The binder covers a largely helical face of glutamyl-tRNA amidotransferase from a Marinimicrobia bacterium. This surface is rich in lysine and arginine, with acidic residues and nonpolar patches among them. The binder, a 94-residue minibinder, lays three helices against it.

Target sequence: MKIEEKISFDMINAMKEKNKIKVSTLRGLKSKIKEKSIEKNASLDEKEILKIIKSAEKQRIDSAIQFKKGNREDLEKIELEELKIIQEYLPKQLSRSELYIEIDKVVKTLNVNSSKDIGKVMAELMKKLSGKADGKLLQELVREKLGN

Starting binder: SRESDASWEADYEPELREVAPNAPPEVRKRFVKSWVVEDKEYDKARREQRRAIAADDAGGGGGDGEILDLSEKLRRLENRWNRRLFALIDEDSQ

Modelled complex:
């Protein structure tokens, strides 16, 4: 099922379930997709739709940071719930355990064991895992593996 | 424009019919027209929020109140629309 069709199907189901947050989240995605389609004067391809979804993800992350900074945990919680919904439509990222496996492989391949080698390990991992891993999380795990 | 509004309405009407099939067609048409207007209002508020967050990240500082105000506005717009939608669905099922 194409992403746009899945969003529409899920929104109808969310309406029937009266899932307020999911309805609002998917409504926002559909609205933005339609806006861009009108600007293009054509249907969007999957790559263009994923860019819109990634932008929506970034917006929720940015808002959650601001709400936490402003001590509005009630609003932060809502943004994080929307974030989880949006992430269901994005390509799956490597889990923490999968990242540990990849880190171990690179560490063995480079035959390194020191915190001074963190940059070397990171450079290789960023090349190997391009787009499948959060850079900050990856750096955290590499530091954990090689340093204290 | 009216031509782009009609395009939005054509997309939304079948979805509304799926969840409120027994509503009179005129009631669904009015809801869909208001849906298009409210989507544009929501998108405008979202753009303002993005600009406010970007200005704060650039080291502006002191923008926290504006960001919170815009976020509350977005929540009110969402809640208003949801209440109207669910009331329509409830009336349809009665």
């Amino acid at each position: 099922m194409k992403i746009e069709e899945k969003i529409s199907f899920d929104m109808i189901n969310a309406m029937k379930e009266k899932n307020k947050i999911k309805v609002s989240t998917l409504r926002g995605l559909k609205s933005k997709i339609k806006e861009k389609s009108i600007e293009k004067n054509a249907s969007l391809d999957e790559k263009e739709i994923l860019k819109i979804i990634k932008s929506a993800e970034k917006q929720r992350i940015d808002s959650a940071i601001q709400f936490k900074k402003g001590n509005r945990e009630d609003l932060e919680k809502i943004e994080l719930e929307e974030l989880k919904i949006i992430q269901e439509y994005l390509p799956k990222q490597l889990s923490r355990s999968e990242l540990y496996i990849e880190i171990d492989k690179v560490v063995k391949t480079l035959n390194v064991n020191s915190s001074k080698d963190i940059g070397k390990v990171m450079a290789e991992l960023m090349k190997k895992l391009s787009g499948k891993a959060d850079g900050k999380l990856l750096q955290e795990l590499v530091r954990e593996k090689l340093g204290n | 424009s009216r031509e782009s509004d009609a395009s939005w309405e054509a997309d939304y009407e079948p979805e509304l019919r799926e969840v409120a099939p027994n509503a009179p067609p005129e009631v669904r048409k009015r809801f869909v027209k208001s849906w298009v207007v409210e989507d544009k209002e929501y998108d405008k508020a979202r753009r303002e929020q993005r600009r406010a967050i970007a200005a704060d990240d650039a080291g502006g500082g002191g923008g926290d109140g504006e960001i919170l105000d815009l976020s509350e506005k977005l929540r009110r717009l969402e809640n208003r629309w949801n209440r109207r939608l669910f009331a329509l669905i409830d009336e349809d099922s009665q």

Nothing here is measured: the structures are modelled, and each effect on binding is a computational judgement of the predicted interface.

## Mutant 1: Glu18Pro

Binder Glu18, in helix 1, rests against target Ile12. Applied to the starting binder, Glu18Pro is predicted to be neutral for binding. Proline keeps the Ile12 contact, which suggests that it needs no charge. The starting sequence remains the working design.

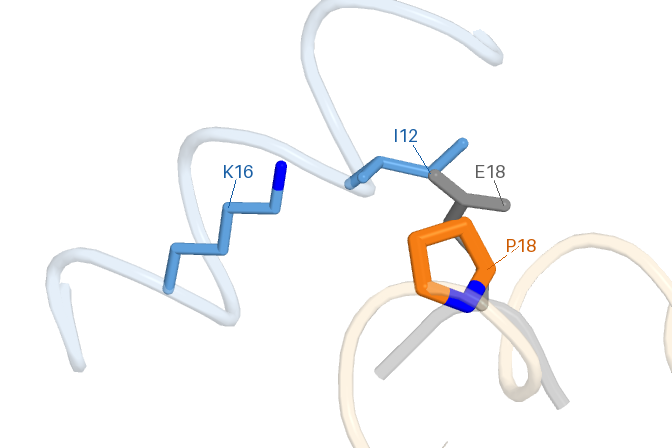
Glu18Pro near target Ile12 and Lys16, with the old side chain gray, the new one orange and target residues blue. Each close-up shows one of several predicted models, with close polar atoms joined by dashes; some don't hold up in repeat predictions, and the text doesn't count them.

## Mutant 2: Leu77Tyr

Binder Leu77, in helix 3, only grazes target Arg27. One would expect the Leu77Tyr mutant to bind more weakly than the working design. Tyrosine finds no lasting contact with the target. Its bulk may disturb the binder's own packing, though the contacts leave the cause open. Leu77 stays.

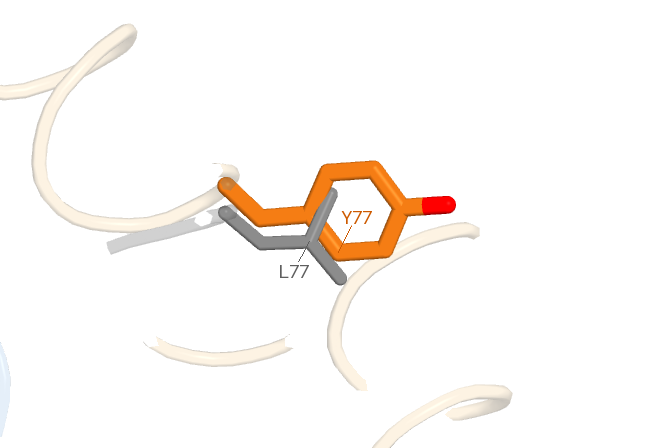
Leu77Tyr, with no target residue close enough to be drawn.

## Mutant 3: Asp64Asn

Binder Asp64, in helix 3, brushes target Gln66. Introduced here, Asp64Asn is a neutral change for predicted binding. The uncharged amide makes only glancing contact with target Gln66, Lys69 and Gly70, so little seems to depend on this charge. The replacement is not kept.

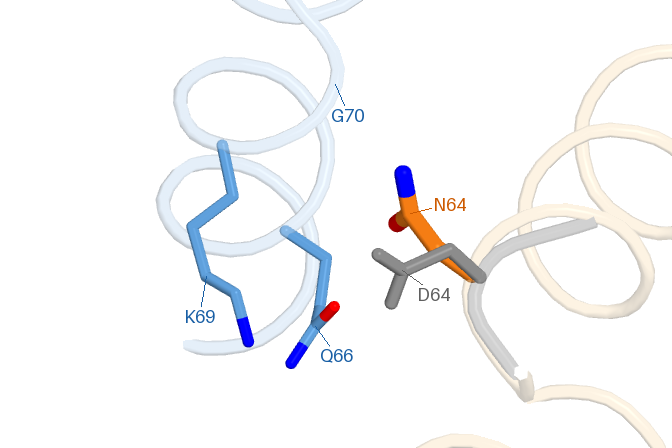
Asp64Asn near target Gln66, Lys69 and Gly70.

## Mutant 4: Glu78Asp

Binder Glu78, in helix 3, lies against target Ser24 and near the like charge of target Glu82. Once Glu78Asp is in the sequence, computed affinity is about the same. The shorter acid hydrogen-bonds to Ser24 and forms a salt bridge with target Arg27. These pairings look favorable but may only repay the lost packing. Glu78 stays.

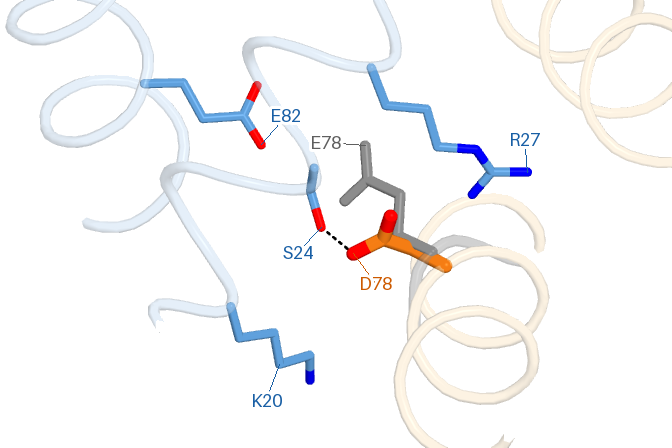
Glu78Asp among target Lys20, Ser24, Arg27 and Glu82.

## Mutant 5: Asp43Glu

Binder Asp43, in helix 2, sits close to another acid, target Glu35. With Asp43Glu, the modelled binder engages the target much as before. The longer side chain packs against target Ser31 and Lys32, hydrogen-bonding to the serine and to the lysine's backbone. It remains near Glu35, where repulsion may offset the gains. Asp43 is retained.

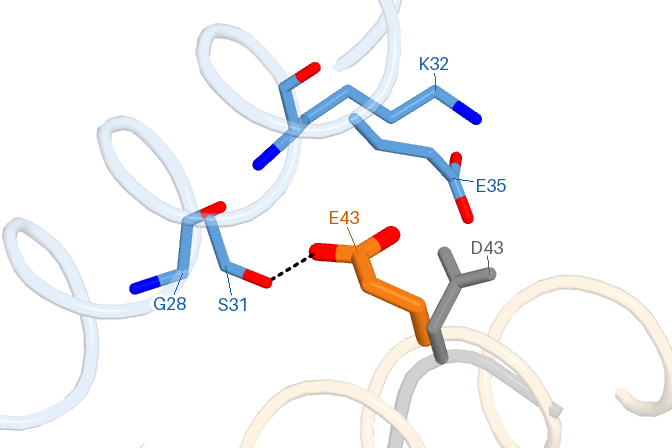
Asp43Glu beside target Gly28, Ser31, Lys32 and Glu35.

## Mutant 6: Asp11Thr

Binder Asp11, in helix 1, packs against target Lys34 and forms a salt bridge with it. Asp11Thr is predicted to be neutral for binding. Threonine keeps the packing without the charge pair, while binder Tyr12 picks up target Met11 and Arg27. The bridge is either dispensable or compensated for. The working design is unchanged.

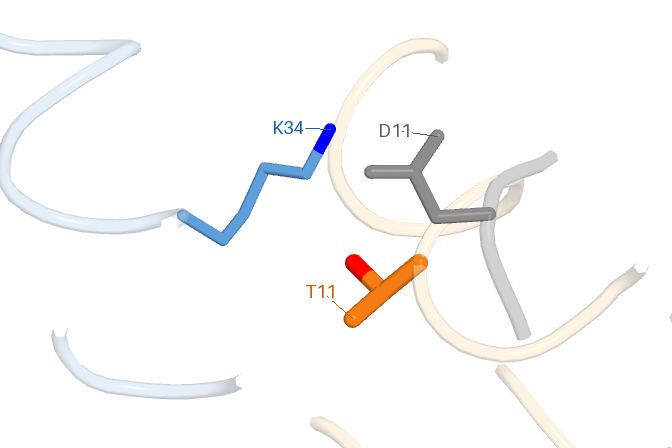
Asp11Thr next to target Lys34.

## Mutant 7: Ser7Gln

Binder Ser7, in helix 1, hydrogen-bonds to target Lys34. One would expect Ser7Gln to bind about as tightly as the working design. Glutamine loses the bond and merely skims target Lys34 and Ile38, suggesting that the bond contributes little. Ser7 stays.

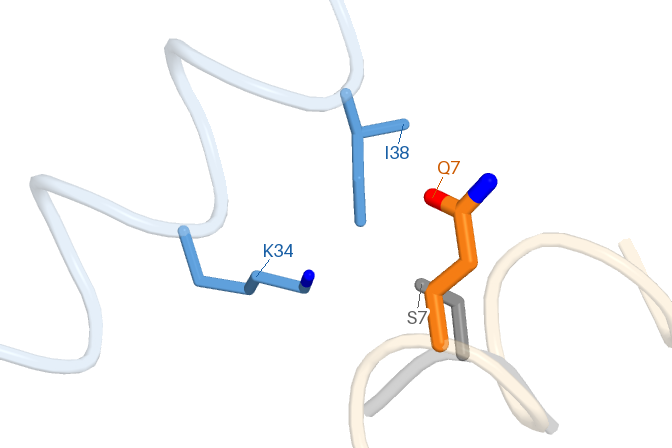
Ser7Gln near target Lys34 and Ile38.

## Mutant 8: Arg47Lys

Binder Arg47, in helix 2, forms a salt bridge with target Glu35. Introduced into this binder, Arg47Lys is a neutral change in the prediction. Lysine gives up the bridge and sits near the like charge of target Lys32. Both look unfavorable, but water may screen these charges. The replacement is set aside.

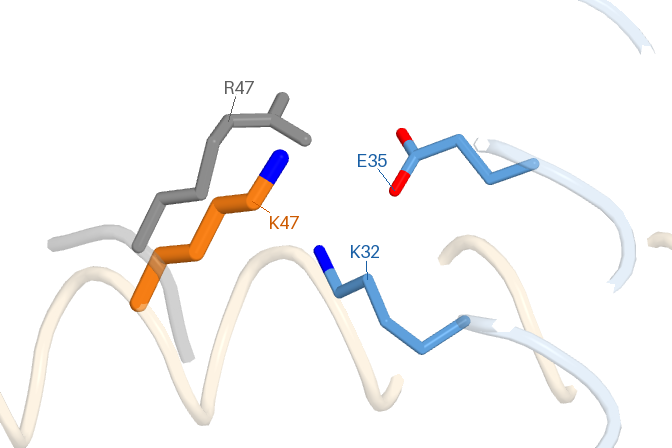
Arg47Lys near target Lys32 and Glu35.

## Mutant 9: Tyr42Leu

Binder Tyr42, in helix 2, makes only marginal contact with target Arg60. Once Tyr42Leu is in place, predicted affinity is higher. Leucine is just as lightly engaged, now with target Arg27, so direct contacts do not explain the gain. A smaller side chain that favors helices may help the binder settle against the target. This mutant becomes the working design.

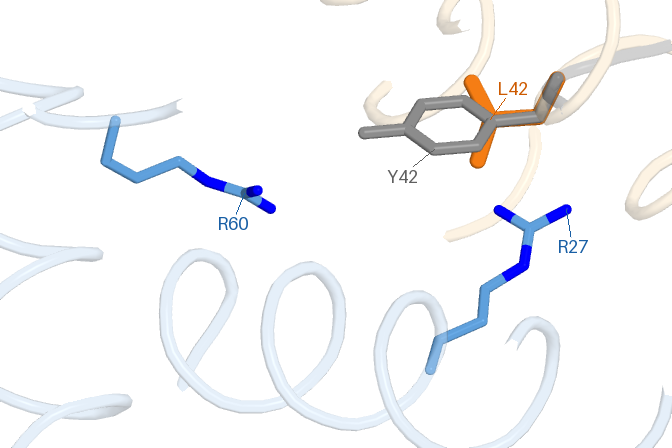
Tyr42Leu with target Arg27 and Arg60.

## Mutant 10: Leu85Tyr

Binder Leu85, in helix 3, packs against target Met15. Carrying Leu85Tyr, the binder is predicted to bind far less readily. Tyrosine still reaches Met15, but contacts shift elsewhere: binder Trp35 leaves Met15 and meets target Arg27, and binder Arg47 loses its bridge to target Glu35. The large, hydroxyl-bearing ring probably crowds a nonpolar spot that leucine fits. Leu85 stays.

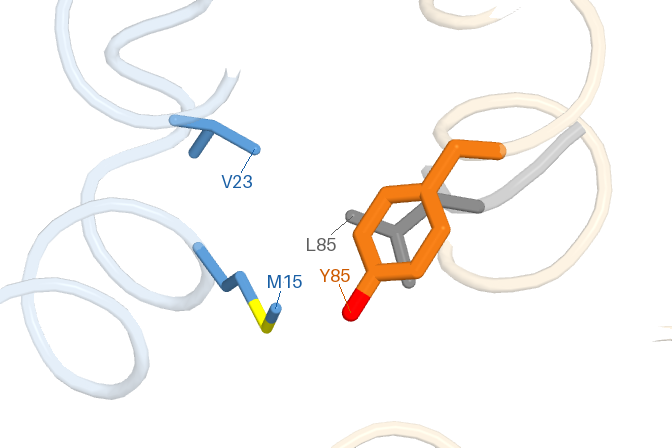
Leu85Tyr beside target Met15 and Val23.

## Mutant 11: Ser7Asp

Ser7Asp places an acid where binder Ser7 hydrogen-bonds to target Lys34. Applied to the working design, it is predicted to be neutral. Aspartate only grazes the lysine and forms no salt bridge. As with glutamine, losing the hydrogen bond seems to cost little. The replacement is not adopted.

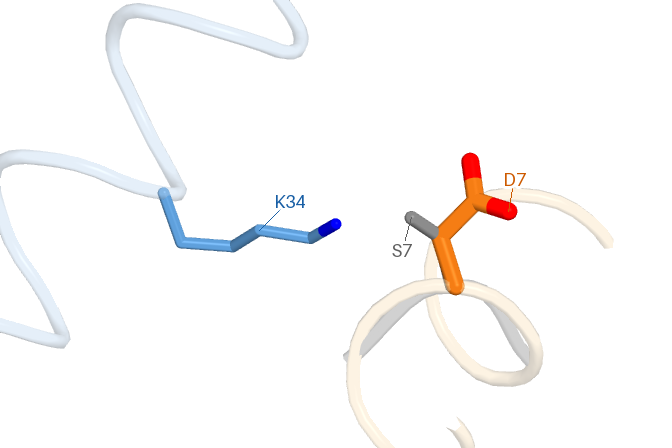
Ser7Asp next to target Lys34.

## Mutant 12: Phe86Leu

Binder Phe86, in helix 3, lies against target Lys18 and Lys20. One would expect Phe86Leu to bind more weakly than the working design. Leucine touches both lysines too, while binder Glu78 loses its packing against target Ser24. An aromatic face probably covers the lysines' hydrocarbon stems better, and may also attract their charges. Phe86 is retained.

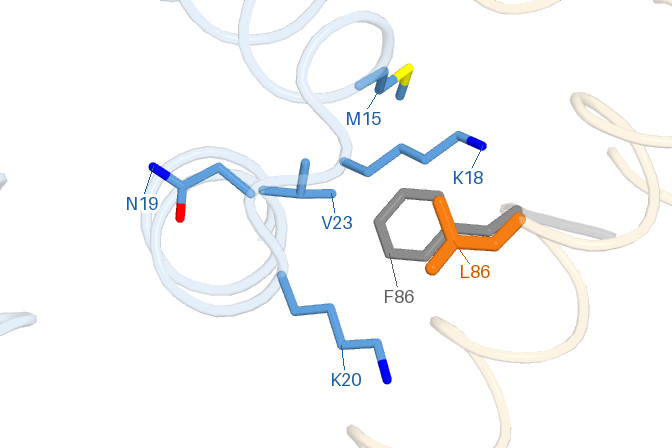
Phe86Leu among target Met15, Lys18, Asn19, Lys20 and Val23.

## Mutant 13: Asp64Lys

In the current working design, binder Asp64 forms a salt bridge with target Lys69. Reversing the charge with Asp64Lys is a neutral change for computed binding. The new lysine just brushes target Gly70, and binder Asp56 also loses its bridge to Lys69. Together with the asparagine result, this suggests that charge matters little here. Asp64 stays.

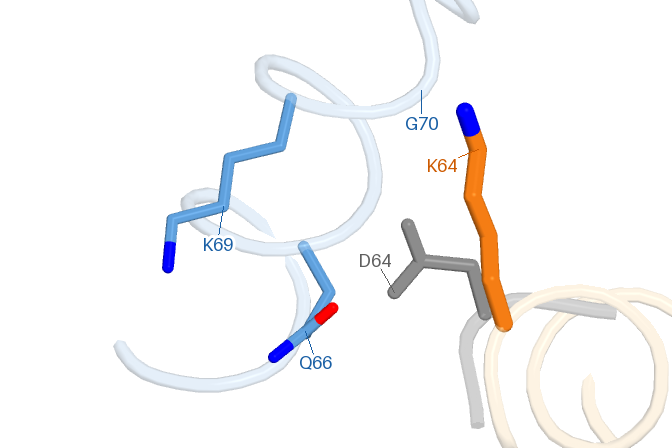
Asp64Lys near target Gln66, Lys69 and Gly70.

## Mutant 14: Trp81Phe

Binder Trp81, in helix 3, packs against target Val23 and Arg27. Once Trp81Phe is in the sequence, predicted affinity is higher. Phenylalanine keeps Arg27 but lets go of Val23, and binder Trp35 loses target Met15. Since the gain comes without added contacts, the smaller ring may simply fit more easily while still offering the arginine an aromatic face. Trp81Phe joins Tyr42Leu in the working design.

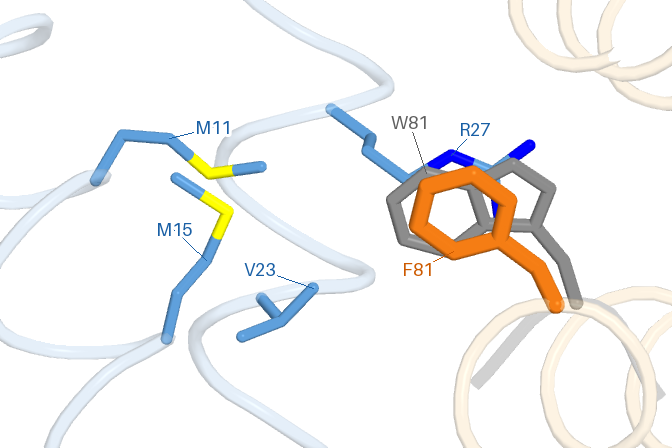
Trp81Phe among target Met11, Met15, Val23 and Arg27.

## Mutant 15: Asp43Arg

Binder Asp43 now forms a salt bridge with target Lys32 while still lying near target Glu35. With Asp43Arg, the binder is expected to bind much as before. Arginine pairs with Glu35 and hydrogen-bonds to target Ser31, packing against both. With opposite target charges side by side, the reversal probably trades one partner for the other. It is not carried forward.

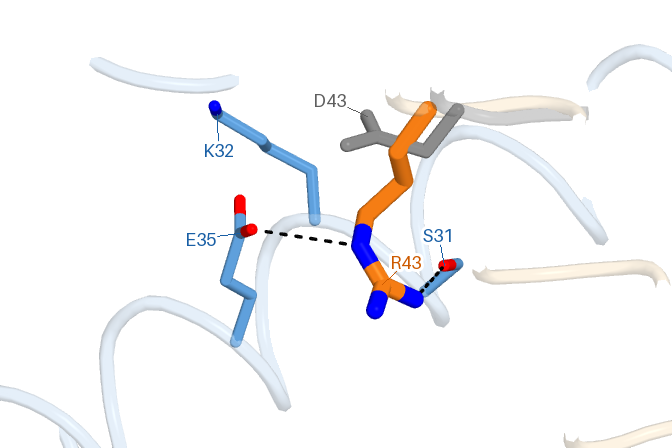
Asp43Arg beside target Ser31, Lys32 and Glu35.

## Mutant 16: Asp11Glu

Asp11Glu lengthens the binder acid that packs and pairs with target Lys34. It is predicted to be neutral for binding. Glutamate bridges to target Lys30 instead. Since uncharged threonine is also tolerated, neither lysine seems an essential partner for this position. Asp11 stays.

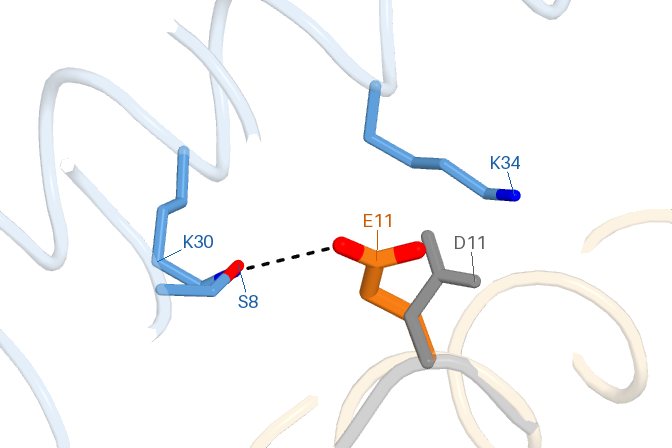
Asp11Glu near target Ser8, Lys30 and Lys34.

## Mutant 17: Phe81Leu

Binder Phe81 rests against target Arg27. One would expect Phe81Leu to bind more weakly than the working design. Leucine still touches Arg27, while binder Asp39 loses target Ser31 and binder Arg50 loses its hydrogen bond to target Gln59. Leucine cannot offer the arginine a cation–π interaction, so the likely preference is for a ring that is compact but still aromatic. Phe81 stays.

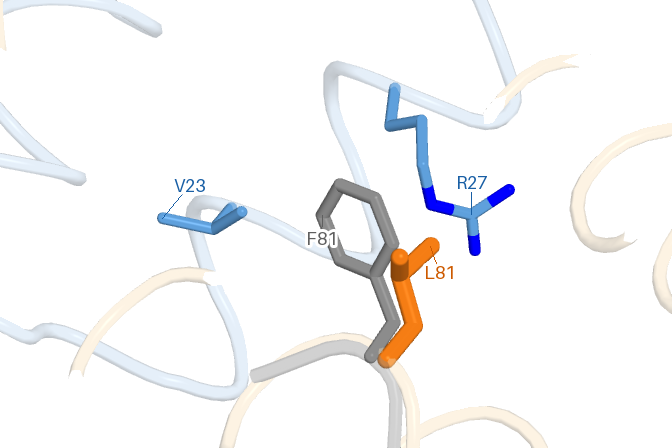
Phe81Leu beside target Val23 and Arg27.

## The resulting design

The best design is the starting binder with Tyr42Leu+Trp81Phe. It is predicted to bind better than the start, and its interface is modelled with confidence.

Final binder: SRESDASWEADYEPELREVAPNAPPEVRKRFVKSWVVEDKELDKARREQRRAIAADDAGGGGGDGEILDLSEKLRRLENRFNRRLFALIDEDSQ

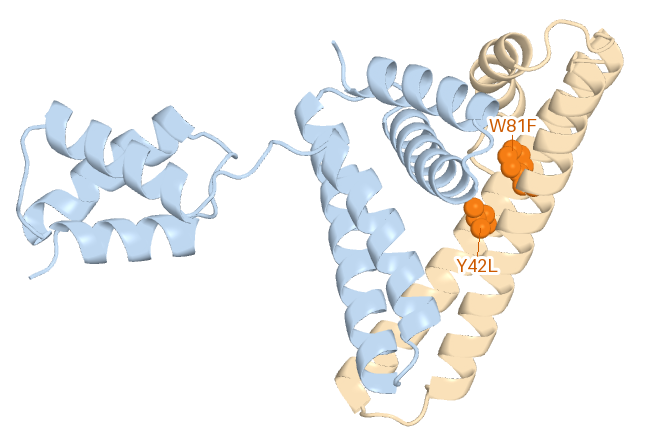
The final complex, with the target pale blue, the binder pale orange and the side chains that differ from the start as orange spheres.

## What this target wants

The predictions favor well-fitted nonpolar side chains on binder helix 3. Position 81 does best with phenylalanine against target Arg27, ahead of both tryptophan and leucine. Position 85 strongly prefers leucine to tyrosine against target Met15. Position 86 prefers phenylalanine to leucine against target Lys18 and Lys20. At binder positions 42 and 77, which hardly reach the target, leucine is favored over tyrosine.

Other contacts support the modelled interface but are untested by replacement. Binder Trp8 lies against target Ser31, Lys34, Glu35 and Ile38, binder Trp35 covers target Met11, and binder Val19 and Ile89 meet target Met15. Binder Glu15, Asp39 and Asp90 pair with target Lys30, Arg27 and Lys18, respectively.

Binder positions 7, 11, 18, 43, 47, 64 and 78 tolerate the replacements tried, and new hydrogen bonds or salt bridges there bring no clear predicted gain. The changes to avoid, on these predictions, are extra bulk at position 85, tyrosine at 42 or 77, and loss of the aromatic ring at 81 or 86.